# Reading a greasy groove with charged edges: a three-helix binder, one variant at a time

The surface covered here is mostly oily, with charges around its rim. Target helices supply I99, L106, M109 and L110, and neighbouring strands add L63, I88 and I90. Around them sit charged residues: K8, D66, E94, R116 and K152. The target is a cyclic nucleotide-binding domain-containing protein from Alphaproteobacteria.

Target sequence: MPRESYVKRPLRITAGALLTRRGAESFFGYVVLEGTLGAFIDAEGDKPLIHDGEQVCFKRGALIGDTAIITDKPFIVTTRALVDTTVIEIDAREIRRHIRGMPPILKGMLRVQAERVHQLVNDALHTHRSEVGVSEALLFSAVIGEAWIDEKLR

The binder is a 65-residue bundle of three helices. Helix 1 makes most of the contacts, while helices 2 and 3 reach the target's P103 and W148 regions.

Starting design: DDEDEEEIERRVMLNLLAKIFYELRDMRGHPEYDKVMDKFLDTVYEILPEAAEIFLEWKEELFDQ

The two are predicted to dock like this:
Amino acid sequence: MPRESYVKRPLRITAGALLTRRGAESFFGYVVLEGTLGAFIDAEGDKPLIHDGEQVCFKRGALIGDTAIITDKPFIVTTRALVDTTVIEIDAREIRRHIRGMPPILKGMLRVQAERVHQLVNDALHTHRSEVGVSEALLFSAVIGEAWIDEKLR
Amino acid sequence: DDEDEEEIERRVMLNLLAKIFYELRDMRGHPEYDKVMDKFLDTVYEILPEAAEIFLEWKEELFDQ
């Protein structure tokens, strides 16, 4: 199969619609171009994923789906557009290609981090709690501080 | 267009590396923290120098208070 391009088309999601669903196969990752997606711990998108009393959200610049792609597992959270949102859909094989090119120490650190996030979200679901631990929630939201990161990348 | 695609790819890489950076921040106080963080930053510099510069600024602003 020829590999022409893996960074693909803008995808528009109407407010209230789901982008990723917990348990679905992780064929794609997404980078947010505009708008906001809220993270939910349940497959139906009814139980917000909470950190420090606030819902974990993905905003301009955030990468969605990476934990599932790194671990080669289904999506671990559901995301729902809180406002009309545009993302770029990226083939998971392209994201994996970037990871394969990393030095082994970075690949190892990524896997450890992703497995911890996966475990924390699953533990929260099992205990019927929406609140996640500070450090792991910060790893989710590190890329959600989009204005700060976006400013540095412009 | 092509510049937008390059920016998206760079953002993907930055996002992935940032997750490691924040994981390492939780090691502050560990005897090996400085060595591991320095190795991480040197390694990032080899593959995405812009990211290493950002993380160094973040480290100085957020960690080294």

All structures and outcomes below are computed: each verdict is a prediction model's estimate of the interface, and none has been tested at the bench. The starting design is the first incumbent, and a variant replaces it only by coming out ahead.

## The middle of helix 1

Can an aromatic ring take over from a lysine beside an acid? The first variant carries K19F/F40Y/L62N. Binder K19 lies along the target's D66 and Q113 and forms a salt bridge with D66. F40, on helix 2, rests on L106, and L62, on helix 3, has no lasting contact.

Predicted binding is greatly reduced, so the incumbent stays. F19 does gain neighbours, including the target's I70, L110 and A137, and Y40 keeps L106. However, the unchanged T43 loses P103 and L106. With three replacements made together, the blame can't be assigned to any one of them.

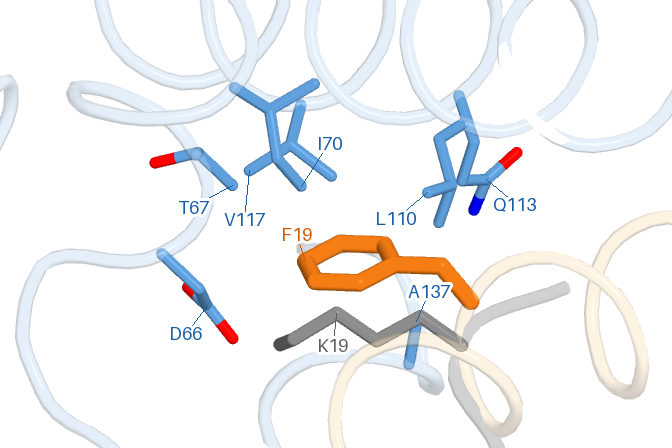
Close-up of K19F near the target's D66, I70, L110 and Q113, with the old side chain gray, the new one orange and the target's residues blue. Dashes in these pictures mark polar contacts in a single prediction; some don't hold up in repeat predictions, and the text doesn't count them.

What does a bulkier, flatter side chain do at position 14? L14->F is a single replacement, and the incumbent's L14 touches the target's L153.

Predicted binding is essentially unchanged, and the incumbent is kept. F14 turns to I144 and W148 instead, while binder I8 lets go of I90. One oily contact has probably been traded for another, with no net gain.

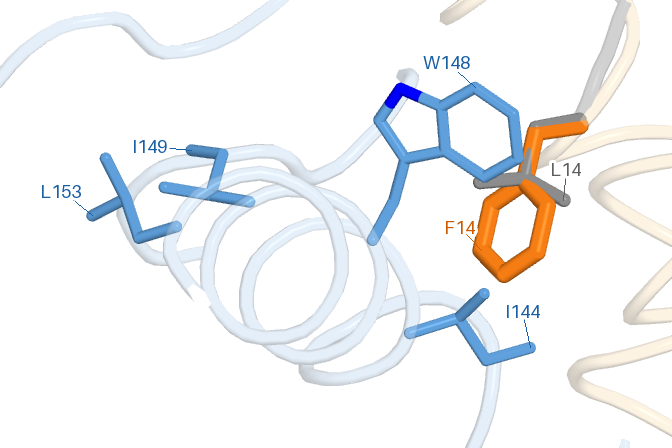
Close-up of L14F beside the target's I144, W148 and L153.

Does the interface accept a charge at position 24? L24->E is tested alone. L24 sits against the target's M109, one of the oily residues in the groove.

The variant comes out far behind in the prediction, and L24 remains. E24 has only a marginal contact with M109. A negative charge gains little from an oily methionine, which is the likely reason, and here no other replacement confuses the reading.

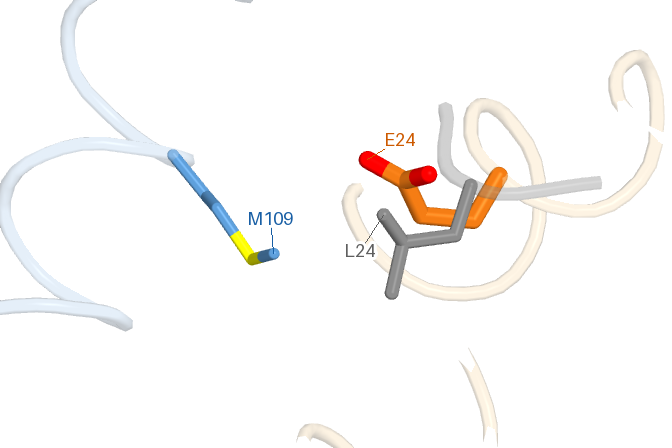
Close-up of L24E next to the target's M109.

## The two ends of helix 1

How much do a small trim and a charge swap matter? This variant carries I8V/E23K. I8 rests on strand residues I88 and I90, and E23 forms a salt bridge with the target's R116.

Predicted binding is reduced, and the incumbent holds. V8 still reaches both isoleucines, but K23 now sits near R116 with the same positive charge. That repulsion is a plausible cause, though the pair was never separated.

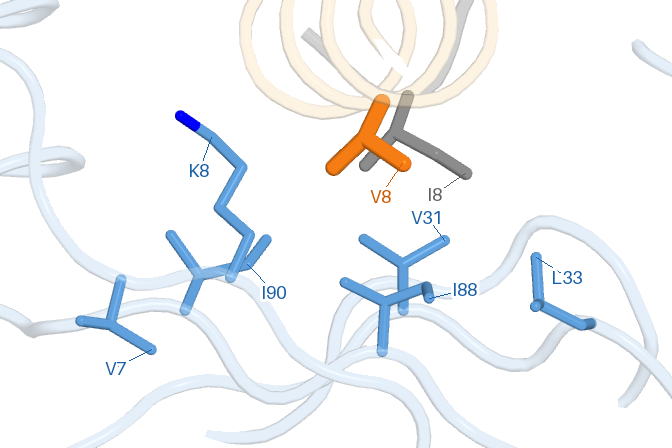
Close-up of I8V against the target's I88 and I90.

Can the oily stretch in mid-helix turn more polar? The variant is L16H/L17T/K19Y. L16 touches the target's L63, I99, M102 and L110, L17 only grazes M102 and L106, and K19 has its salt bridge with D66.

It falls far behind in the prediction, and the incumbent is unmoved. The model finds no position it trusts for the three new residues, so there are no contacts to interpret. Loss of oily surface at L16 may contribute, but that is only an inference.

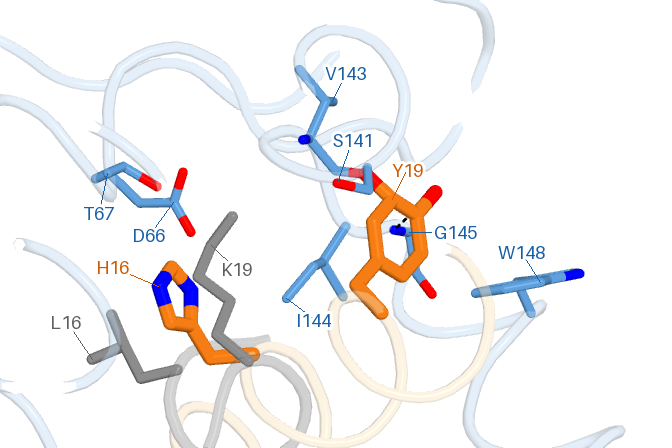
Close-up of L16H and K19Y near the target's D66, I144 and W148.

## Position 20 and the edge of helix 3

Is there room to shave the side chain at position 20? I20V/F40Y/E57D are made together. I20 fits among the target's L106, M109 and L110, F40 rests on L106, and E57 on helix 3 pairs with K152.

The variant comes out behind, and nothing is carried forward. V20 loses L106, while Y40 keeps it and D57 keeps its salt bridge. Contacts with P103 from T43 and I47 also disappear. The smaller V20 may fill the pocket less well, but the other replacements could share the cost.

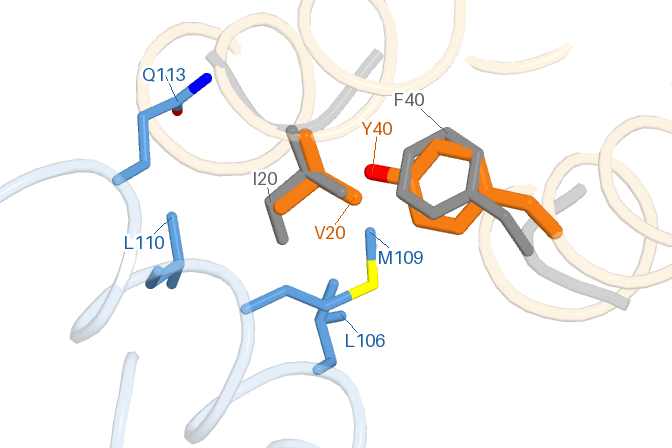
Close-up of I20V and F40Y around the target's L106, M109 and L110.

What if position 20 becomes aromatic instead? I20F/E23M changes I20 in the same pocket and also removes E23, the partner of the target's R116.

Predicted binding drops sharply, and the incumbent remains in place. Neither new residue settles into a trustworthy position, so the contacts can't explain the result. Phenylalanine's extra size and the missing charge are both candidates.

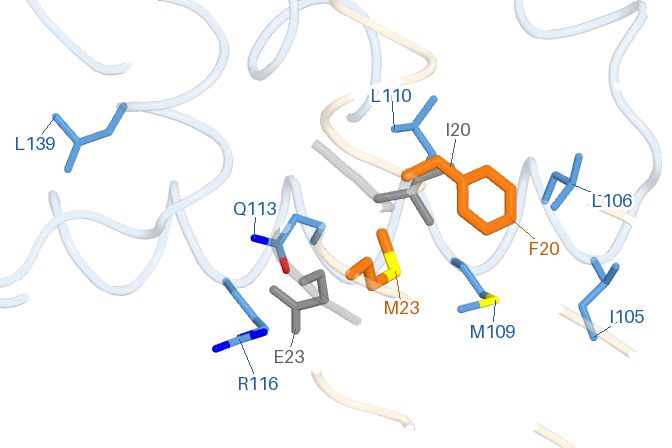
Close-up of I20F and E23M near the target's L106, M109 and R116.

Would a long, flexible side chain suit position 20? I20M/I54F/E57K tests one alongside two helix 3 replacements. I54 touches the target's K152, and E57 forms a salt bridge with that same lysine.

The prediction barely moves, and the incumbent is retained. M20 reaches M102, L106 and L110, and F54 finds W148 and E151, while K57 has no lasting contact. New oily contacts may offset the lost salt bridge, although the trio can't be untangled.

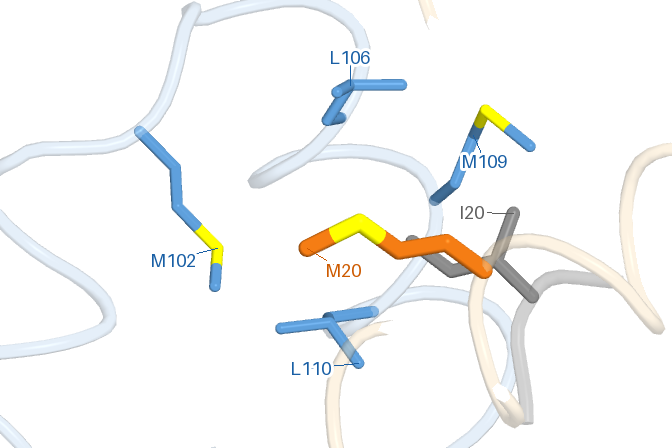
Close-up of I20M among the target's M102, L106, M109 and L110.

## Polar anchors on helix 1

Can two polar residues facing the target turn oily together? The variant is N15M/K19F. The side chain of N15 hydrogen-bonds to the backbone of the target's G61 and L63, and K19 pairs with D66.

It comes out far behind, and the incumbent survives. M15 keeps only packing, against A62 and L63, and F19 lies near D66, L110, Q113 and A114. I8 loses both I88 and I90. The missing N15 hydrogen bonds may well matter, but K19F is present too.

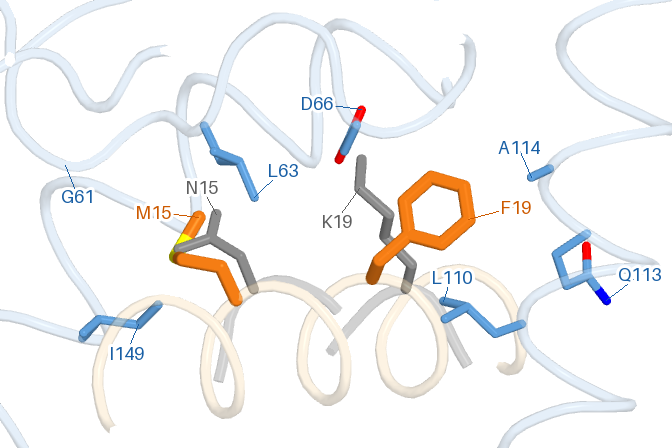
Close-up of N15M and K19F near the target's G61, L63, D66 and Q113.

Does position 9 need its charge? E9->N is made alone. E9 sits close to the target's E94, which is also negative.

Predicted binding is unchanged, and the incumbent stays. N9 escapes the like-charge clash and hydrogen-bonds to K8 and H98, yet no advantage follows. The contacts don't explain why.

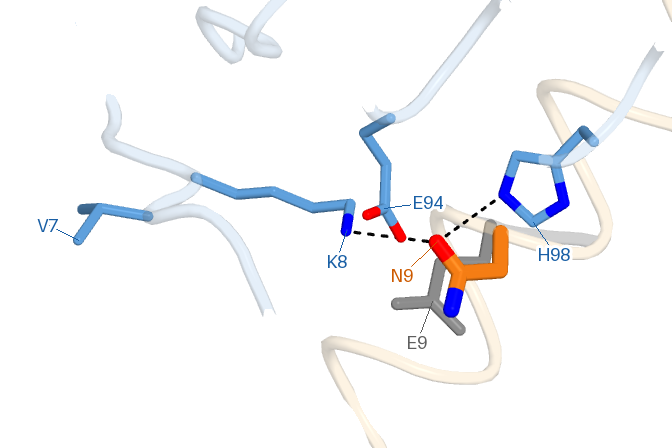
Close-up of E9N beside the target's K8, E94 and H98.

Can position 19 be oily without being aromatic? E5D/K19I asks this, with a small trim at E5, which has only light contact with the target's S5 and V7. K19 still has its salt bridge with D66.

The variant comes out behind, and K19 is retained. I19 touches D66, L110 and Q113, D5 touches V7, and V12 loses L63. Isoleucine can't replace the lysine's charge beside D66, but whether that drives the result is uncertain.

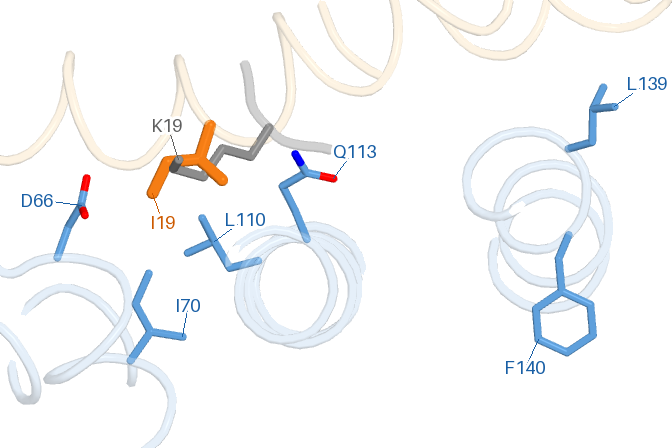
Close-up of K19I near the target's D66, I70, L110 and Q113.

What happens when a residue outside the contact zone becomes charged? L62->K is a single replacement on helix 3, where L62 has no lasting contact with the target.

The outcome is level with the incumbent, which is kept. K62 makes no lasting contact either, a simple and sufficient account of the flat result.

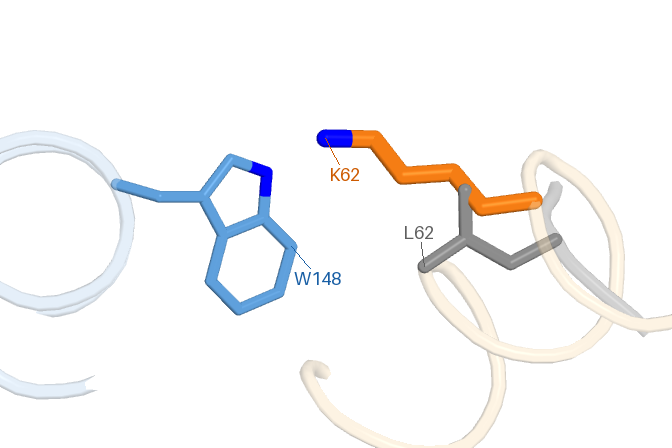
Close-up of L62K, with the target's W148 nearby.

Could a positive charge at position 9 and the largest aromatic at position 20 work together? E9R/I20W replaces the glutamate near E94 and the isoleucine held by L106, M109 and L110.

Predicted binding is greatly reduced, leaving the incumbent unchanged. R9 lies on H98, and W20 keeps L106 and M109 but loses L110. Tryptophan may simply be too big for this pocket, though R9 can't be cleared.

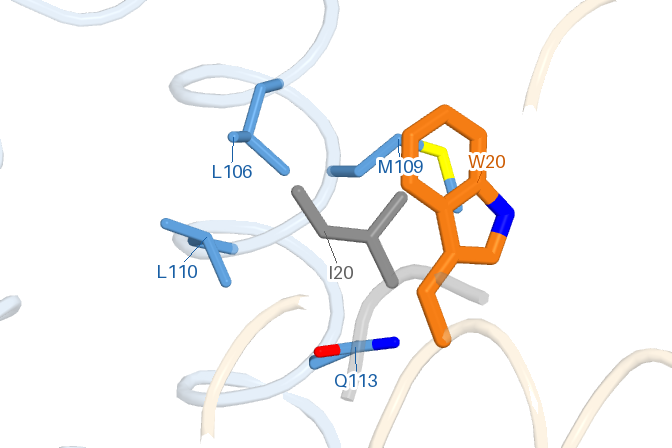
Close-up of I20W in the pocket formed by the target's L106, M109 and L110.

## From the start of the chain to helix 3

What if position 9 is oily? E9->I is made alone, again replacing the glutamate near the target's E94.

This variant comes out ahead in the prediction and becomes the incumbent. I9 rests on Y6 and H98, and E5 gains a hydrogen bond to S5. Since asparagine also removed the charge without benefit, the new oily contact is the likelier help.

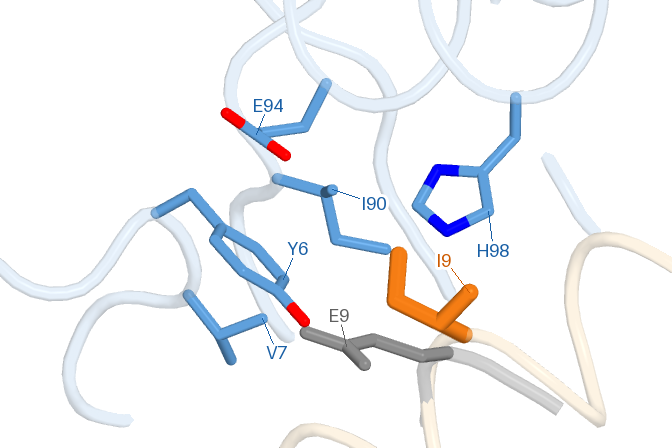
Close-up of E9I beside the target's Y6, E94 and H98.

Can larger side chains strengthen the middle of the helix? L16W/K19R/F55W is built on the I9 design. There L16 touches the target's L63 and I99, K19 pairs with D66 and also bonds to S141, and F55 has no lasting contact.

The variant falls far behind, so the I9 design stays. W16 spreads over L63, I95, H98, I99 and L110, and R19 keeps the D66 salt bridge. W55 still touches nothing for long. More contacts don't mean a better prediction here, and the contacts offer no clear reason.

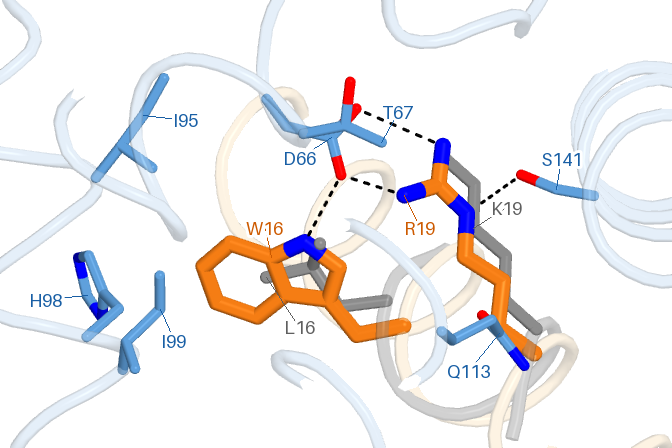
Close-up of L16W and K19R near the target's D66, H98, I99 and S141.

Should position 9 return to an acid, this time a shorter one? I9D/I54F replaces the isoleucine on Y6 and H98, along with I54, which touches the target's W148 and K152.

Predicted binding is improved, and both replacements are carried forward. D9 forms a salt bridge with K8 and a hydrogen bond to H98, while F54 lies against I144, A147 and W148. Opposite charges at K8 and aromatic contact at W148 are both plausible helps. The whole pose shifts, however, so neither gets sole credit.

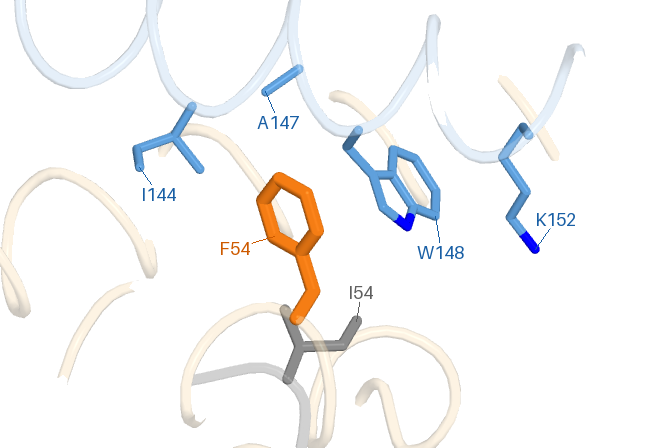
Close-up of I54F against the target's I144, A147 and W148.

What can the loop before helix 1 add? E3F/K19T/K39I replaces E3, which has no lasting contact, K19, which pairs with the target's D66, and K39, which touches P103.

The variant comes out ahead and becomes the incumbent. F3 covers K8, P10 and I88, I39 reaches P103, I105 and L106, and T19 keeps L110 and Q113 but gives up the salt bridge. Added oily contact at positions 3 and 39 is the likeliest gain, though the three were never separated.

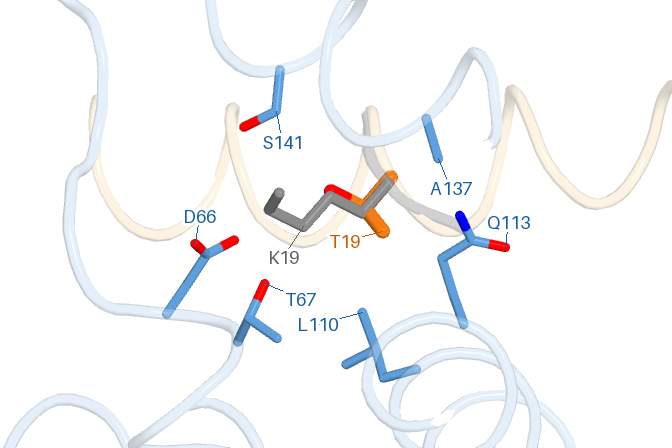
Close-up of K19T near the target's D66, L110, Q113 and S141.

## The whole interface

That last variant is the overall best, and its predicted binding is far better than the starting design's. It differs from the start by E3F/E9D/K19T/K39I/I54F.

Final design: DDFDEEEIDRRVMLNLLATIFYELRDMRGHPEYDKVMDIFLDTVYEILPEAAEFFLEWKEELFDQ

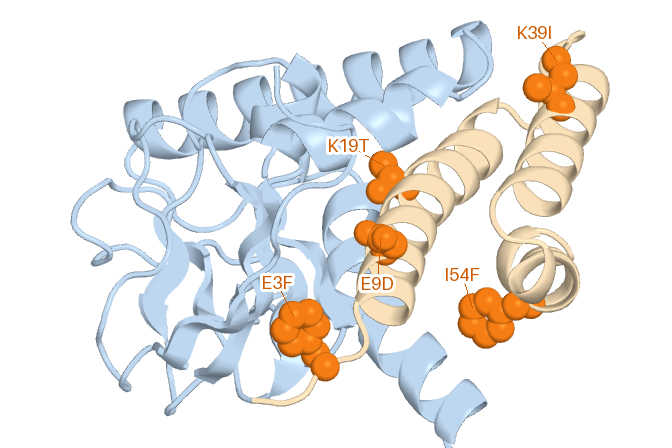
The whole final complex, with the target pale blue, the binder pale orange and the side chains that differ from the start shown as orange spheres.

What does this target want from a binder? The predictions favor an oily spine on helix 1. I8 belongs on I88 and I90, L16 on I99, and L24 on M109, where a lone glutamate costs a great deal. Position 20 seems to prefer a mid-sized, unbranched or branched oily chain: isoleucine stays, methionine is tolerated in company, and variants with phenylalanine or tryptophan fall far behind.

Polar residues belong where they have partners. N15 bonds to the backbone of G61, E23 pairs with R116, and E5 and D9 both pair with K8. Position 9 is permissive, since isoleucine helps on its own and aspartate does well alongside F54. Position 19 is harder to read: variants with aromatic residues there do badly, yet threonine appears in the best design without the D66 salt bridge, so that bridge isn't essential.

At the edges, the predictions favor oily side chains: F3 over P10 and I88, I39 over P103 and L106, and F54 and W58 near I144. What they disfavor is charge against the oily core and, less certainly, oversized rings in its middle.